How does a binder grip a surface where oily side chains, charged groups and bare backbone lie side by side? This site on the chromosome partitioning protein ParA combines stretches of strand, hydrophobic helix residues and loops bearing both kinds of charge. Covering nonpolar surface is generally rewarding, but any polar group that loses its water along the way needs a new partner.

The target sequence is: MTTTITFGIQKGGVGKTLTSGVTAYLLSEAGYKVLCVDMDSQGNLTQFISGIDDLSEFENETVLEAIKEQDARPYIKGISENLHLLPSDDYLATIGQFLYQEYDGNRSLALHHTLEPVHKFYDFIIIDTPPALSEQTINALSTSTHVVIMFETSKFCYSAVPRFIDTVLTTKERLNPDLEIAGILRTLADAKRVDSQAMIQLIENEYPNYVFDTVIHRRATTGRLPIYGLVNNSESNQAFSYHKSFVKELMDRVRSEKTNQ

The starting binder is a nanobody: EVQLVESGGGVVQPGGSLRLSCVASRIPKLSYSMAWYRQTPGNQRDWLATIISPDMRFYADSVKGRFTVSRDNAKNTVYLQMNSLRPEDTALYYCRDDLYPYWGQGTLVTVSS

Structure prediction before any mutation:
Amino acid sequence: MTTTITFGIQKGGVGKTLTSGVTAYLLSEAGYKVLCVDMDSQGNLTQFISGIDDLSEFENETVLEAIKEQDARPYIKGISENLHLLPSDDYLATIGQFLYQEYDGNRSLALHHTLEPVHKFYDFIIIDTPPALSEQTINALSTSTHVVIMFETSKFCYSAVPRFIDTVLTTKERLNPDLEIAGILRTLADAKRVDSQAMIQLIENEYPNYVFDTVIHRRATTGRLPIYGLVNNSESNQAFSYHKSFVKELMDRVRSEKTNQ
Amino acid sequence: EVQLVESGGGVVQPGGSLRLSCVASRIPKLSYSMAWYRQTPGNQRDWLATIISPDMRFYADSVKGRFTVSRDNAKNTVYLQMNSLRPEDTALYYCRDDLYPYWGQGTLVTVSS
């Protein structure tokens, strides 16, 4: 059974792509077969997972082409034995024009149908979305079993959470009844800032059943690891200790919701 | 730069079999995603099969059940076993490393009586 997880929020934050990418990496290192789907035209997840900075290397062979053909099979790139990628580049920004003018069918389900031929081969599909409400975000939610809502504690983005939850619930009602909120993940926390600590507590008080116990704290050292080197080593493992705790907690939530409790 | 050389094409009768080879050079090892394509005159290249691992192989519907992709990483070589060949399989066959989008000359397969 494939678990498809969208990482999303309507308002931007830099931690989403790092968290989605490290989650995919950690799951692949645990032996799960993982497909990363980059639905952001900036291509940050693509660069992070592939180690390739020049996105023109993927030109005409991205998730955009997969959606246009309604078939992901020709476009999946093997990064490692267990970690695979459906890449993105800046041309994905044109997907709205394609969906409204050329797509034959429900445009909110285009990605769902694109992934259907490959879905059964993966234990996890991890989808990174742009920071705005968009066709990419709705398409990601429409094919997902779970969504992780990102909340950056060092910024005033509290009001984005209820708007994004409304989008998730609308998508669940109209397009994807199986969609569940895995939780709200607090990121980029700074233990030394009073306003960051206040935001950690505020979101926990408002959404007590959804907030992950794990909080991703800001660490200067995590920015020093090379993006191109997703290599399992002791330095990478130490640098991502918060993400390891998050992935363990995430696994407990997505398995518990599915099995009976 | 990666160089890919396809071989093993030839003339075969309908129902016959061929095994194509693709040798990659100027890399220490094959990428995890290797694919086969074919092209008929006047048309674009059609994707046929991808191999990522022994447990992860994808096939186009037109060849599923008849073609098998495999690889030998020690030899930097990818294979395409083609069984139950049909006249519509007549084409120029190319292999591809999905991270290095270069096309070689291909190897011609002709299926005719």

Numbering runs sequentially along each chain, with no antibody scheme applied. All structures here are computed, and every verdict on binding is a prediction drawn from a modeled interface rather than a measurement. Each mutant is built on and compared with the reference, the best design so far.

What happens with p.Met56Trp, at a CDR2 methionine that rests against the target's Lys33, His84, Phe121 and Tyr122? Predicted affinity is far lower. Tryptophan keeps the same neighbors, and binder Pro54 even gains contact with target Glu81, so the contacts do not explain the drop. A large, rigid ring may simply fit poorly here.

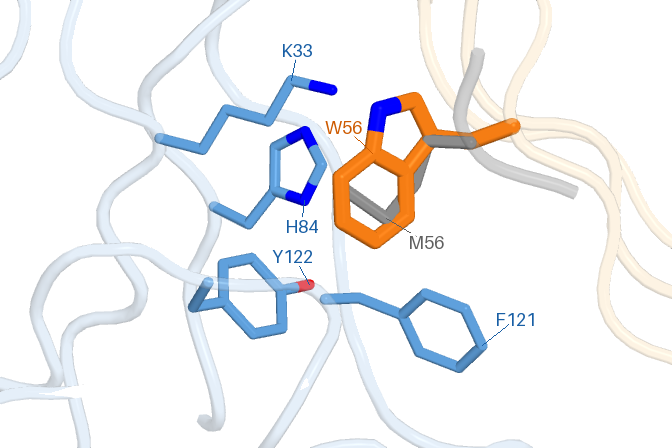
The p.Met56Trp substitution, with the old side chain in gray, the new one in orange, and target Lys33, His84, Phe121 and Tyr122 in blue. The close-ups each come from a single predicted structure, whose polar contacts are dashed; the text goes by what most predictions agree on, which may be fewer bonds.

In CDR1, Ser33 hydrogen-bonds to the backbone of target Ile76 and touches Lys77. How does p.Ser33His fare? It underperforms badly in silico. The model finds no reliable placement for the mutant, perhaps because a ring needs more room than is available so near the target's backbone.

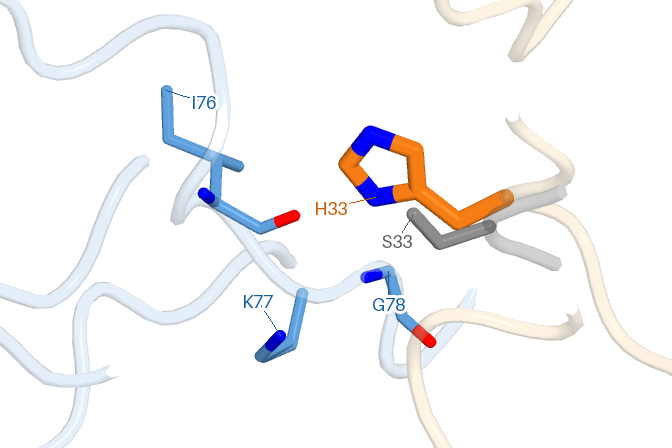
A close-up of p.Ser33His with target Ile76, Lys77 and Gly78.

What about p.Tyr59His, in a CDR2 residue whose backbone hydrogen-bonds to target Arg73? Predicted affinity is about the same, and the reference stays. Histidine only grazes Arg73, which suggests that little depends on the tyrosine ring.

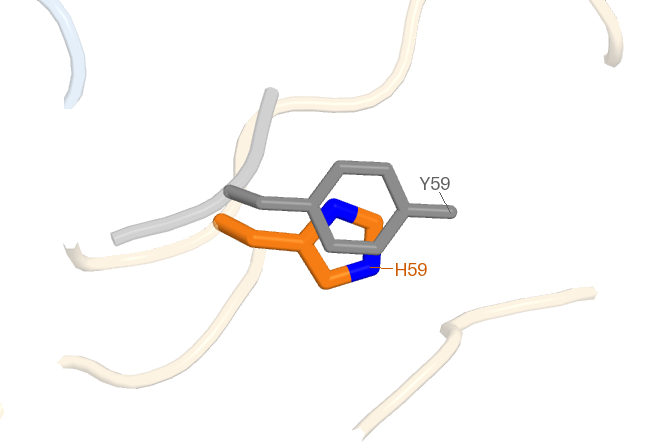
The site of p.Tyr59His, with no target residue near enough to draw.

Thr50, also in CDR2, makes only glancing contact with target Arg73. What does p.Thr50Phe do? By the model, this mutant is much less likely to bind. No trustworthy bound arrangement emerges, so crowding by the larger side chain is only a guess.

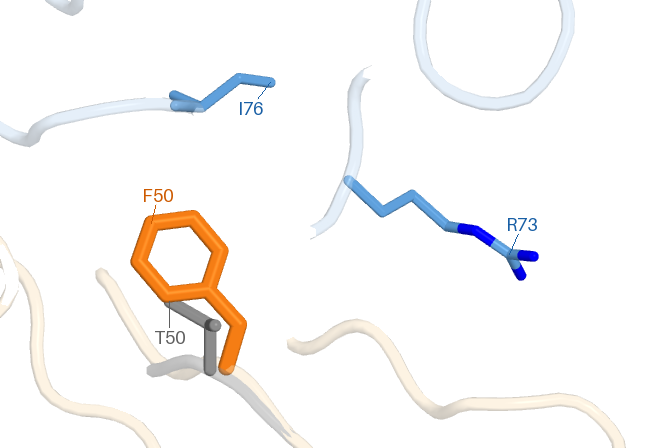
The p.Thr50Phe substitution beside target Arg73 and Ile76.

Binder Phe58 nestles against the target's Arg73, Ile76, Val118 and Phe121, next to the backbone bond from Tyr59 to Arg73. How does p.Phe58His/p.Tyr59Trp turn out? The pair is computed to be strongly unfavorable. Trp59 keeps the bond, and the backbone of binder Asp98 gains one to target Lys77, but His58 loses Ile76 and Val118. A polar ring probably suits that oily patch poorly, although neither substitution is tested alone.

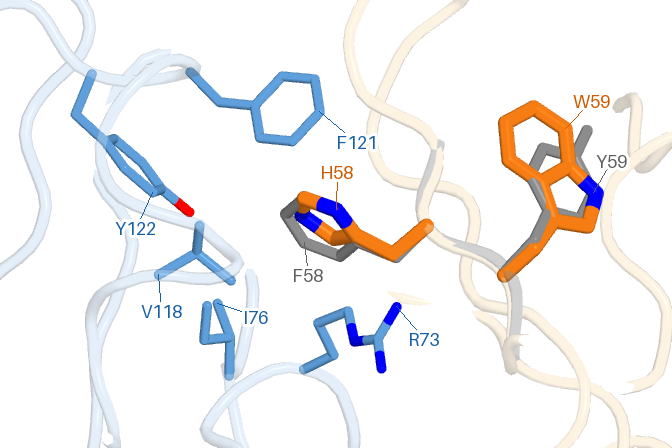
A view of p.Phe58His/p.Tyr59Trp with target Arg73, Ile76, Val118, Phe121 and Tyr122.

And p.Phe58Trp, replacing the same phenylalanine on the same patch? It performs on a par with the reference in silico and is not kept. Tryptophan preserves the contacts with target Arg73, Ile76, Val118 and Phe121, so a largely nonpolar ring seems sufficient, with no reward for extra size.

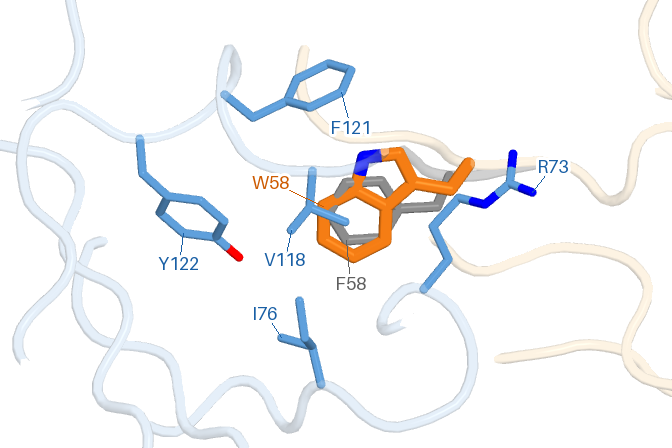
The p.Phe58Trp substitution among target Arg73, Ile76, Val118, Phe121 and Tyr122.

Tyr32 in CDR1 lies along the target from Gly78 to Glu81, while Pro54 in CDR2 has no consistent partner. What comes of p.Tyr32His/p.Pro54Ser? Predicted affinity is higher, and this mutant becomes the reference. His32 still covers Gly78 to Ser80 but lets go of Glu81, which now accepts a hydrogen bond from Ser54 and touches binder Ser53. The new hydroxyl plausibly helps, despite binder Asp55 bringing a negative charge near Glu81, but the credit belongs to the pair.

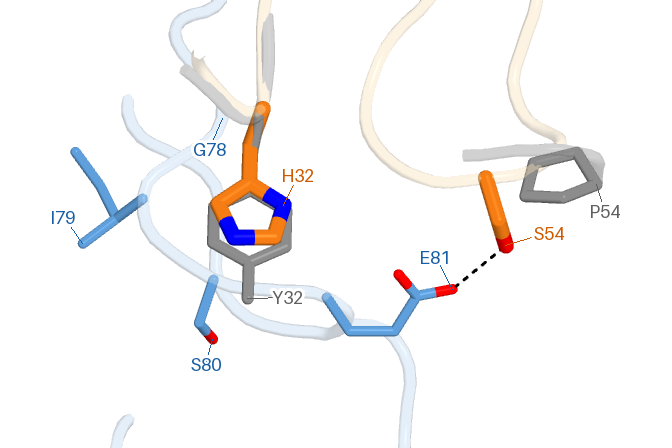
A close-up of p.Tyr32His/p.Pro54Ser with target Gly78, Ile79, Ser80 and Glu81.

Over in CDR3, Asp98 merely brushes the target's Glu61, Ile76 and Lys77. Does p.Asp98Gln make a difference? It outperforms the reference in silico and is carried forward. The glutamine side chain hydrogen-bonds to the backbone of target Pro74, while its own backbone bonds to Lys77. The likely advantage is that glutamine reaches farther and can donate a hydrogen bond, which a charged aspartate cannot.

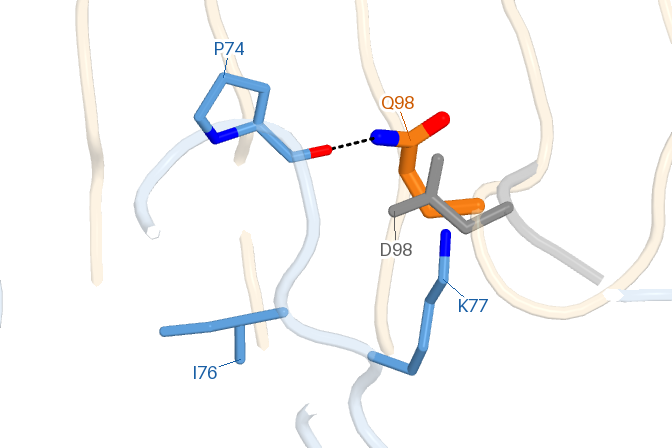
The p.Asp98Gln substitution with target Pro74, Ile76 and Lys77.

With binder His32 lying against target Gly78, Ile79 and Ser80, what is the effect of p.His32Pro? Computed binding hardly moves, so histidine stays. Proline retains only Ile79, and binder Ser53 loses hydrogen bonds to target Glu81 and His84. A new contact between binder Ser33 and target Gly78 may partly compensate.

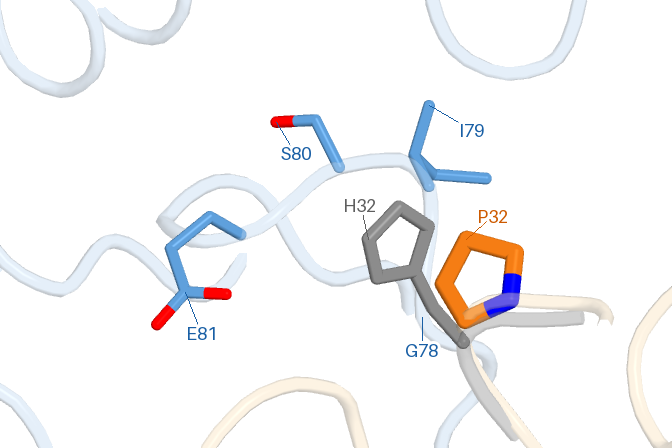
A view of p.His32Pro alongside target Gly78, Ile79, Ser80 and Glu81.

Leu99 in CDR3 leans on the target's own Ile52, Phe58 and Ile79, and binder Tyr59 still bonds to target Arg73 through its backbone. Where does p.Tyr59Glu/p.Leu99Val land? It is about as likely to bind, by the model, and is set aside. Glu59 keeps the backbone bond, Val99 only skims the target, and binder His32 picks up target Glu81. Either leucine's packing matters little or the changes offset one another.

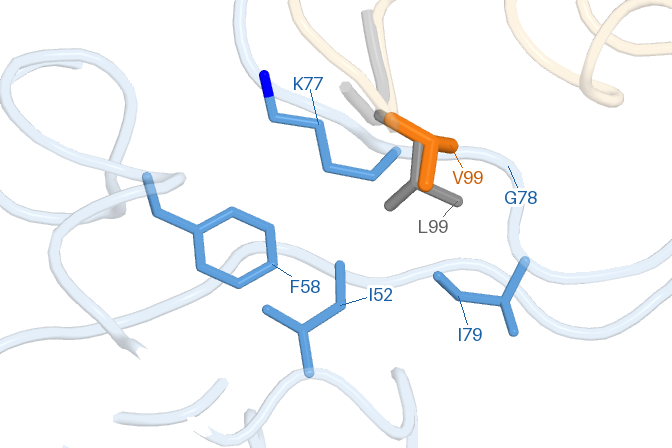
The p.Leu99Val substitution with target Ile52, Phe58, Lys77, Gly78 and Ile79.

What if that leucine, on its hydrophobic patch, changes through p.Leu99Phe? Predicted affinity is lower. The ring adds target Lys77 and Gly78 to its contacts, but binder Ile52 loses target Ile76, and binder Ser53 loses Glu81. Extra bulk in CDR3 may be nudging CDR2 out of position.

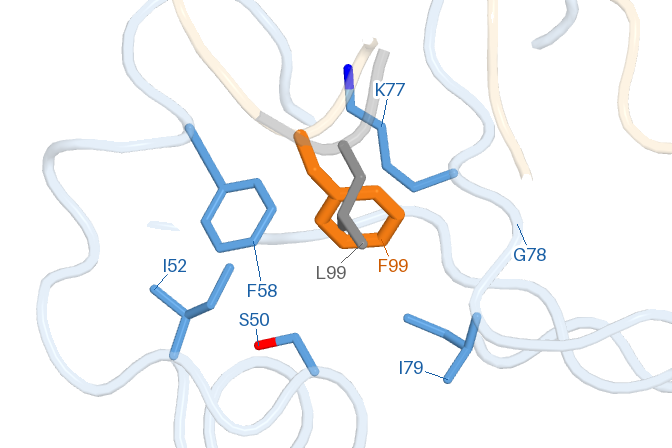
A close-up of p.Leu99Phe with target Ser50, Ile52, Phe58, Lys77, Gly78 and Ile79.

The binder's Ile52, in CDR2, sits against target Ile76 and His84. How does the interface respond to p.Ile52Trp? The substitution is computed to be unfavorable. Tryptophan keeps those contacts and adds a hydrogen bond to His84, but neighboring Ser53 loses its bonds to target Glu81 and His84. The large ring appears to gain its hold at its neighbor's expense.

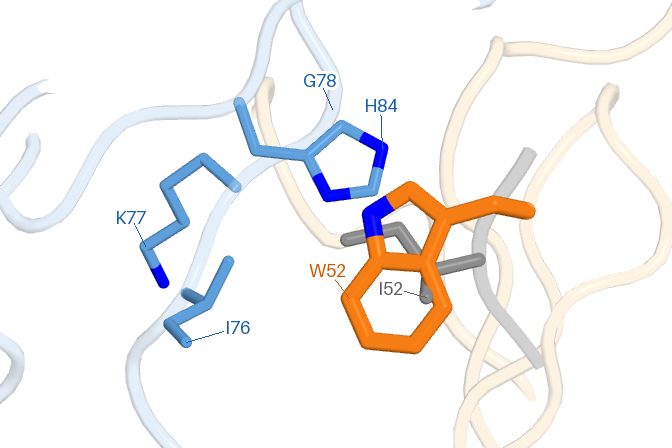
The p.Ile52Trp substitution beside target Ile76, Lys77, Gly78 and His84.

Does p.Tyr59Lys matter, at the residue whose backbone meets target Arg73? Predicted affinity is essentially unchanged, and tyrosine remains. The backbone bond persists, and binder Lys64 no longer sits near the like-charged Arg73. As with histidine earlier, the identity of this side chain seems to count for little.

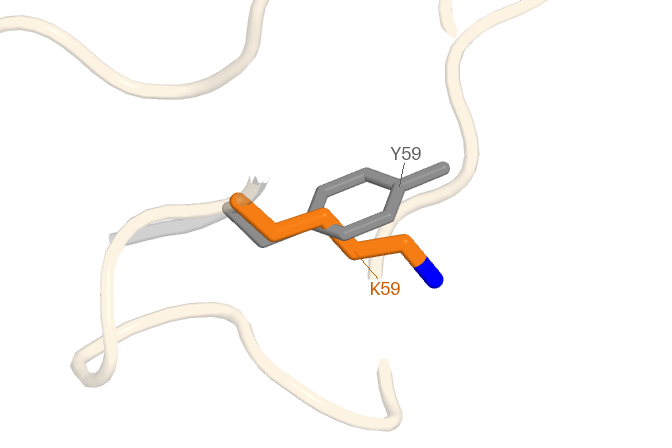
The site of p.Tyr59Lys, where no target residue is close enough to show.

Binder Met56 now touches target His84, Phe121 and Tyr122. What does p.Met56Ile bring? This mutant is more likely to bind, by the model, and takes over as the reference. Ile56 rests on target Lys33 and Phe121, and the backbone of binder Ser54 gains a hydrogen bond to Glu81, although Ser53 loses its bonds to Glu81 and His84. Given the tryptophan result, a compact hydrophobic side chain may let this loop settle more comfortably.

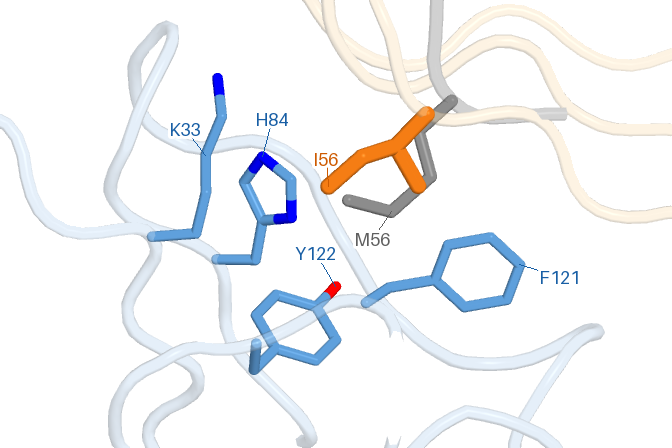
A view of p.Met56Ile with target Lys33, His84, Phe121 and Tyr122.

In this reference, binder Ser33 hydrogen-bonds to the backbone of target Gly78. How does p.Ser33Pro compare? It underperforms in silico. Proline touches Gly78 without bonding to it, and binder His32 loses contact with Gly78 and Ser80. Together with the histidine mutant, this suggests a need for a small hydrogen-bonding side chain.

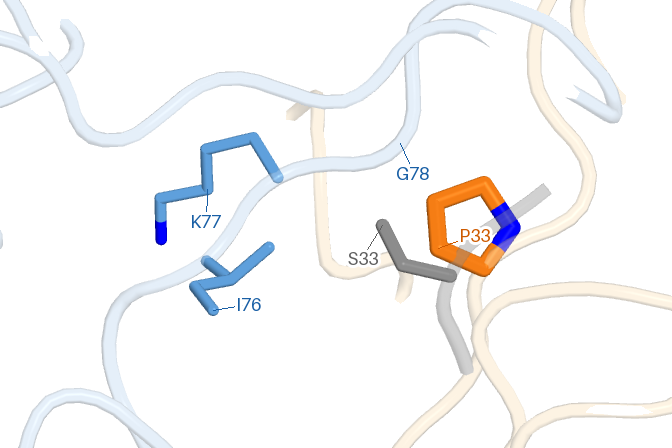
The p.Ser33Pro substitution next to target Ile76, Lys77 and Gly78.

Binder Ile52 now contacts target Ile76, Lys77, Gly78 and His84, while Ser54 holds Glu81 through side chain and backbone. What follows from p.Ile52Trp/p.Ser54Arg? Predicted affinity falls sharply, and the model cannot place the binder with any certainty. Trp52 was already unfavorable in an earlier reference and arginine may add crowding, but their shares cannot be separated.

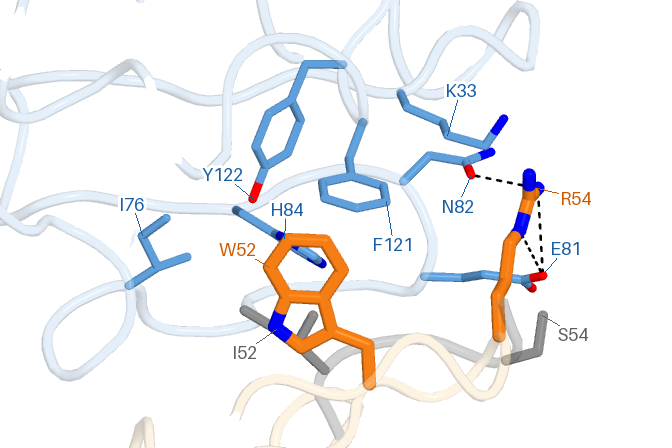
A close-up of p.Ile52Trp/p.Ser54Arg with target residues including Lys33, Ile76, Glu81 and His84.

How about p.His32Leu/p.Ile52Asp, which changes that same isoleucine along with the histidine lying on target Gly78 to Ser80? The combination is computed to be highly unfavorable. Leu32 scarcely reaches the strand, and Asp52 hydrogen-bonds to target His84 but abandons Ile76, Lys77 and Gly78. Binder Ser33 also loses its bond to Gly78, and Ser54 its backbone bond to Glu81. Burying a charge in place of isoleucine is a plausible cost, though leucine may contribute too.

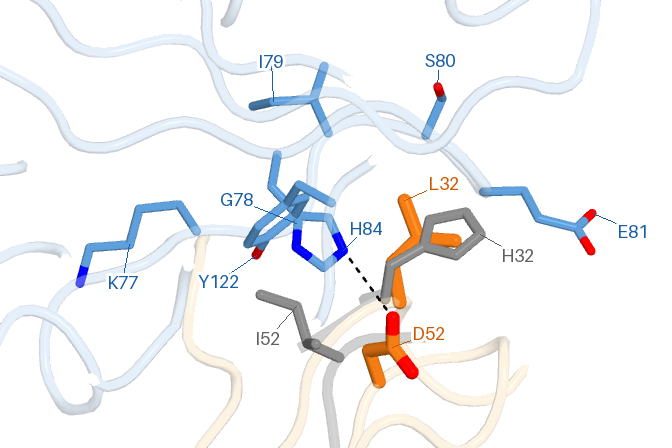
The p.His32Leu/p.Ile52Asp pair with target Lys77 through Glu81, His84 and Tyr122.

The best design overall carries p.Tyr32His/p.Pro54Ser/p.Met56Ile/p.Asp98Gln. Its predicted affinity is far higher than that of the starting nanobody, and its interface is modeled with confidence.

Its sequence is: EVQLVESGGGVVQPGGSLRLSCVASRIPKLSHSMAWYRQTPGNQRDWLATIISSDIRFYADSVKGRFTVSRDNAKNTVYLQMNSLRPEDTALYYCRDQLYPYWGQGTLVTVSS

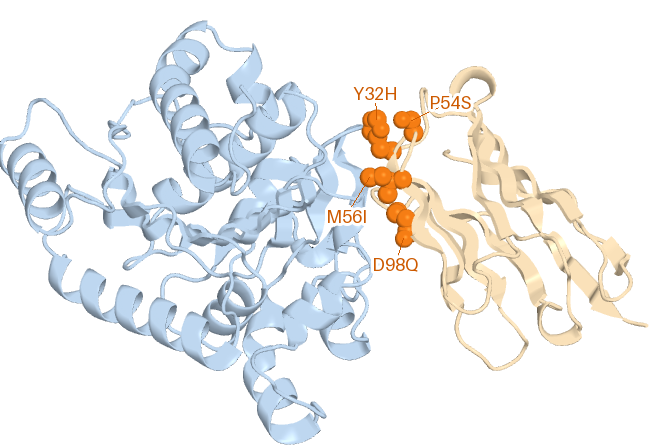
The whole final complex, with the target in pale blue, the binder in pale orange and the side chains that differ from the start as orange spheres.

The predictions favor a binder that meets the target's backbone and polar groups with well-sized hydrogen-bonding partners: Ser33 for the backbone of Gly78, Gln98 for the backbone of Pro74, and Ser54, introduced together with His32, for Glu81. Around these, binder Asp61 and Arg96 form salt bridges with target Arg73 and Glu61, respectively, and framework Trp47 covers Arg73 and Pro74, though none of these binder residues was varied.

For packing, the model prefers compact hydrophobic side chains at binder positions 52 and 56, with isoleucine the best tried at each, and phenylalanine or tryptophan at 58 against target Ile76, Val118 and Phe121. Binder position 59 is permissive, and 32 allows some variation. The predictions argue against bulky rings at 33, 50, 52, 56 and 99, against proline at 33, and more tentatively against a charge at 52 or a polar ring at 58. On this surface, they favor side chains that fit without crowding their neighbors.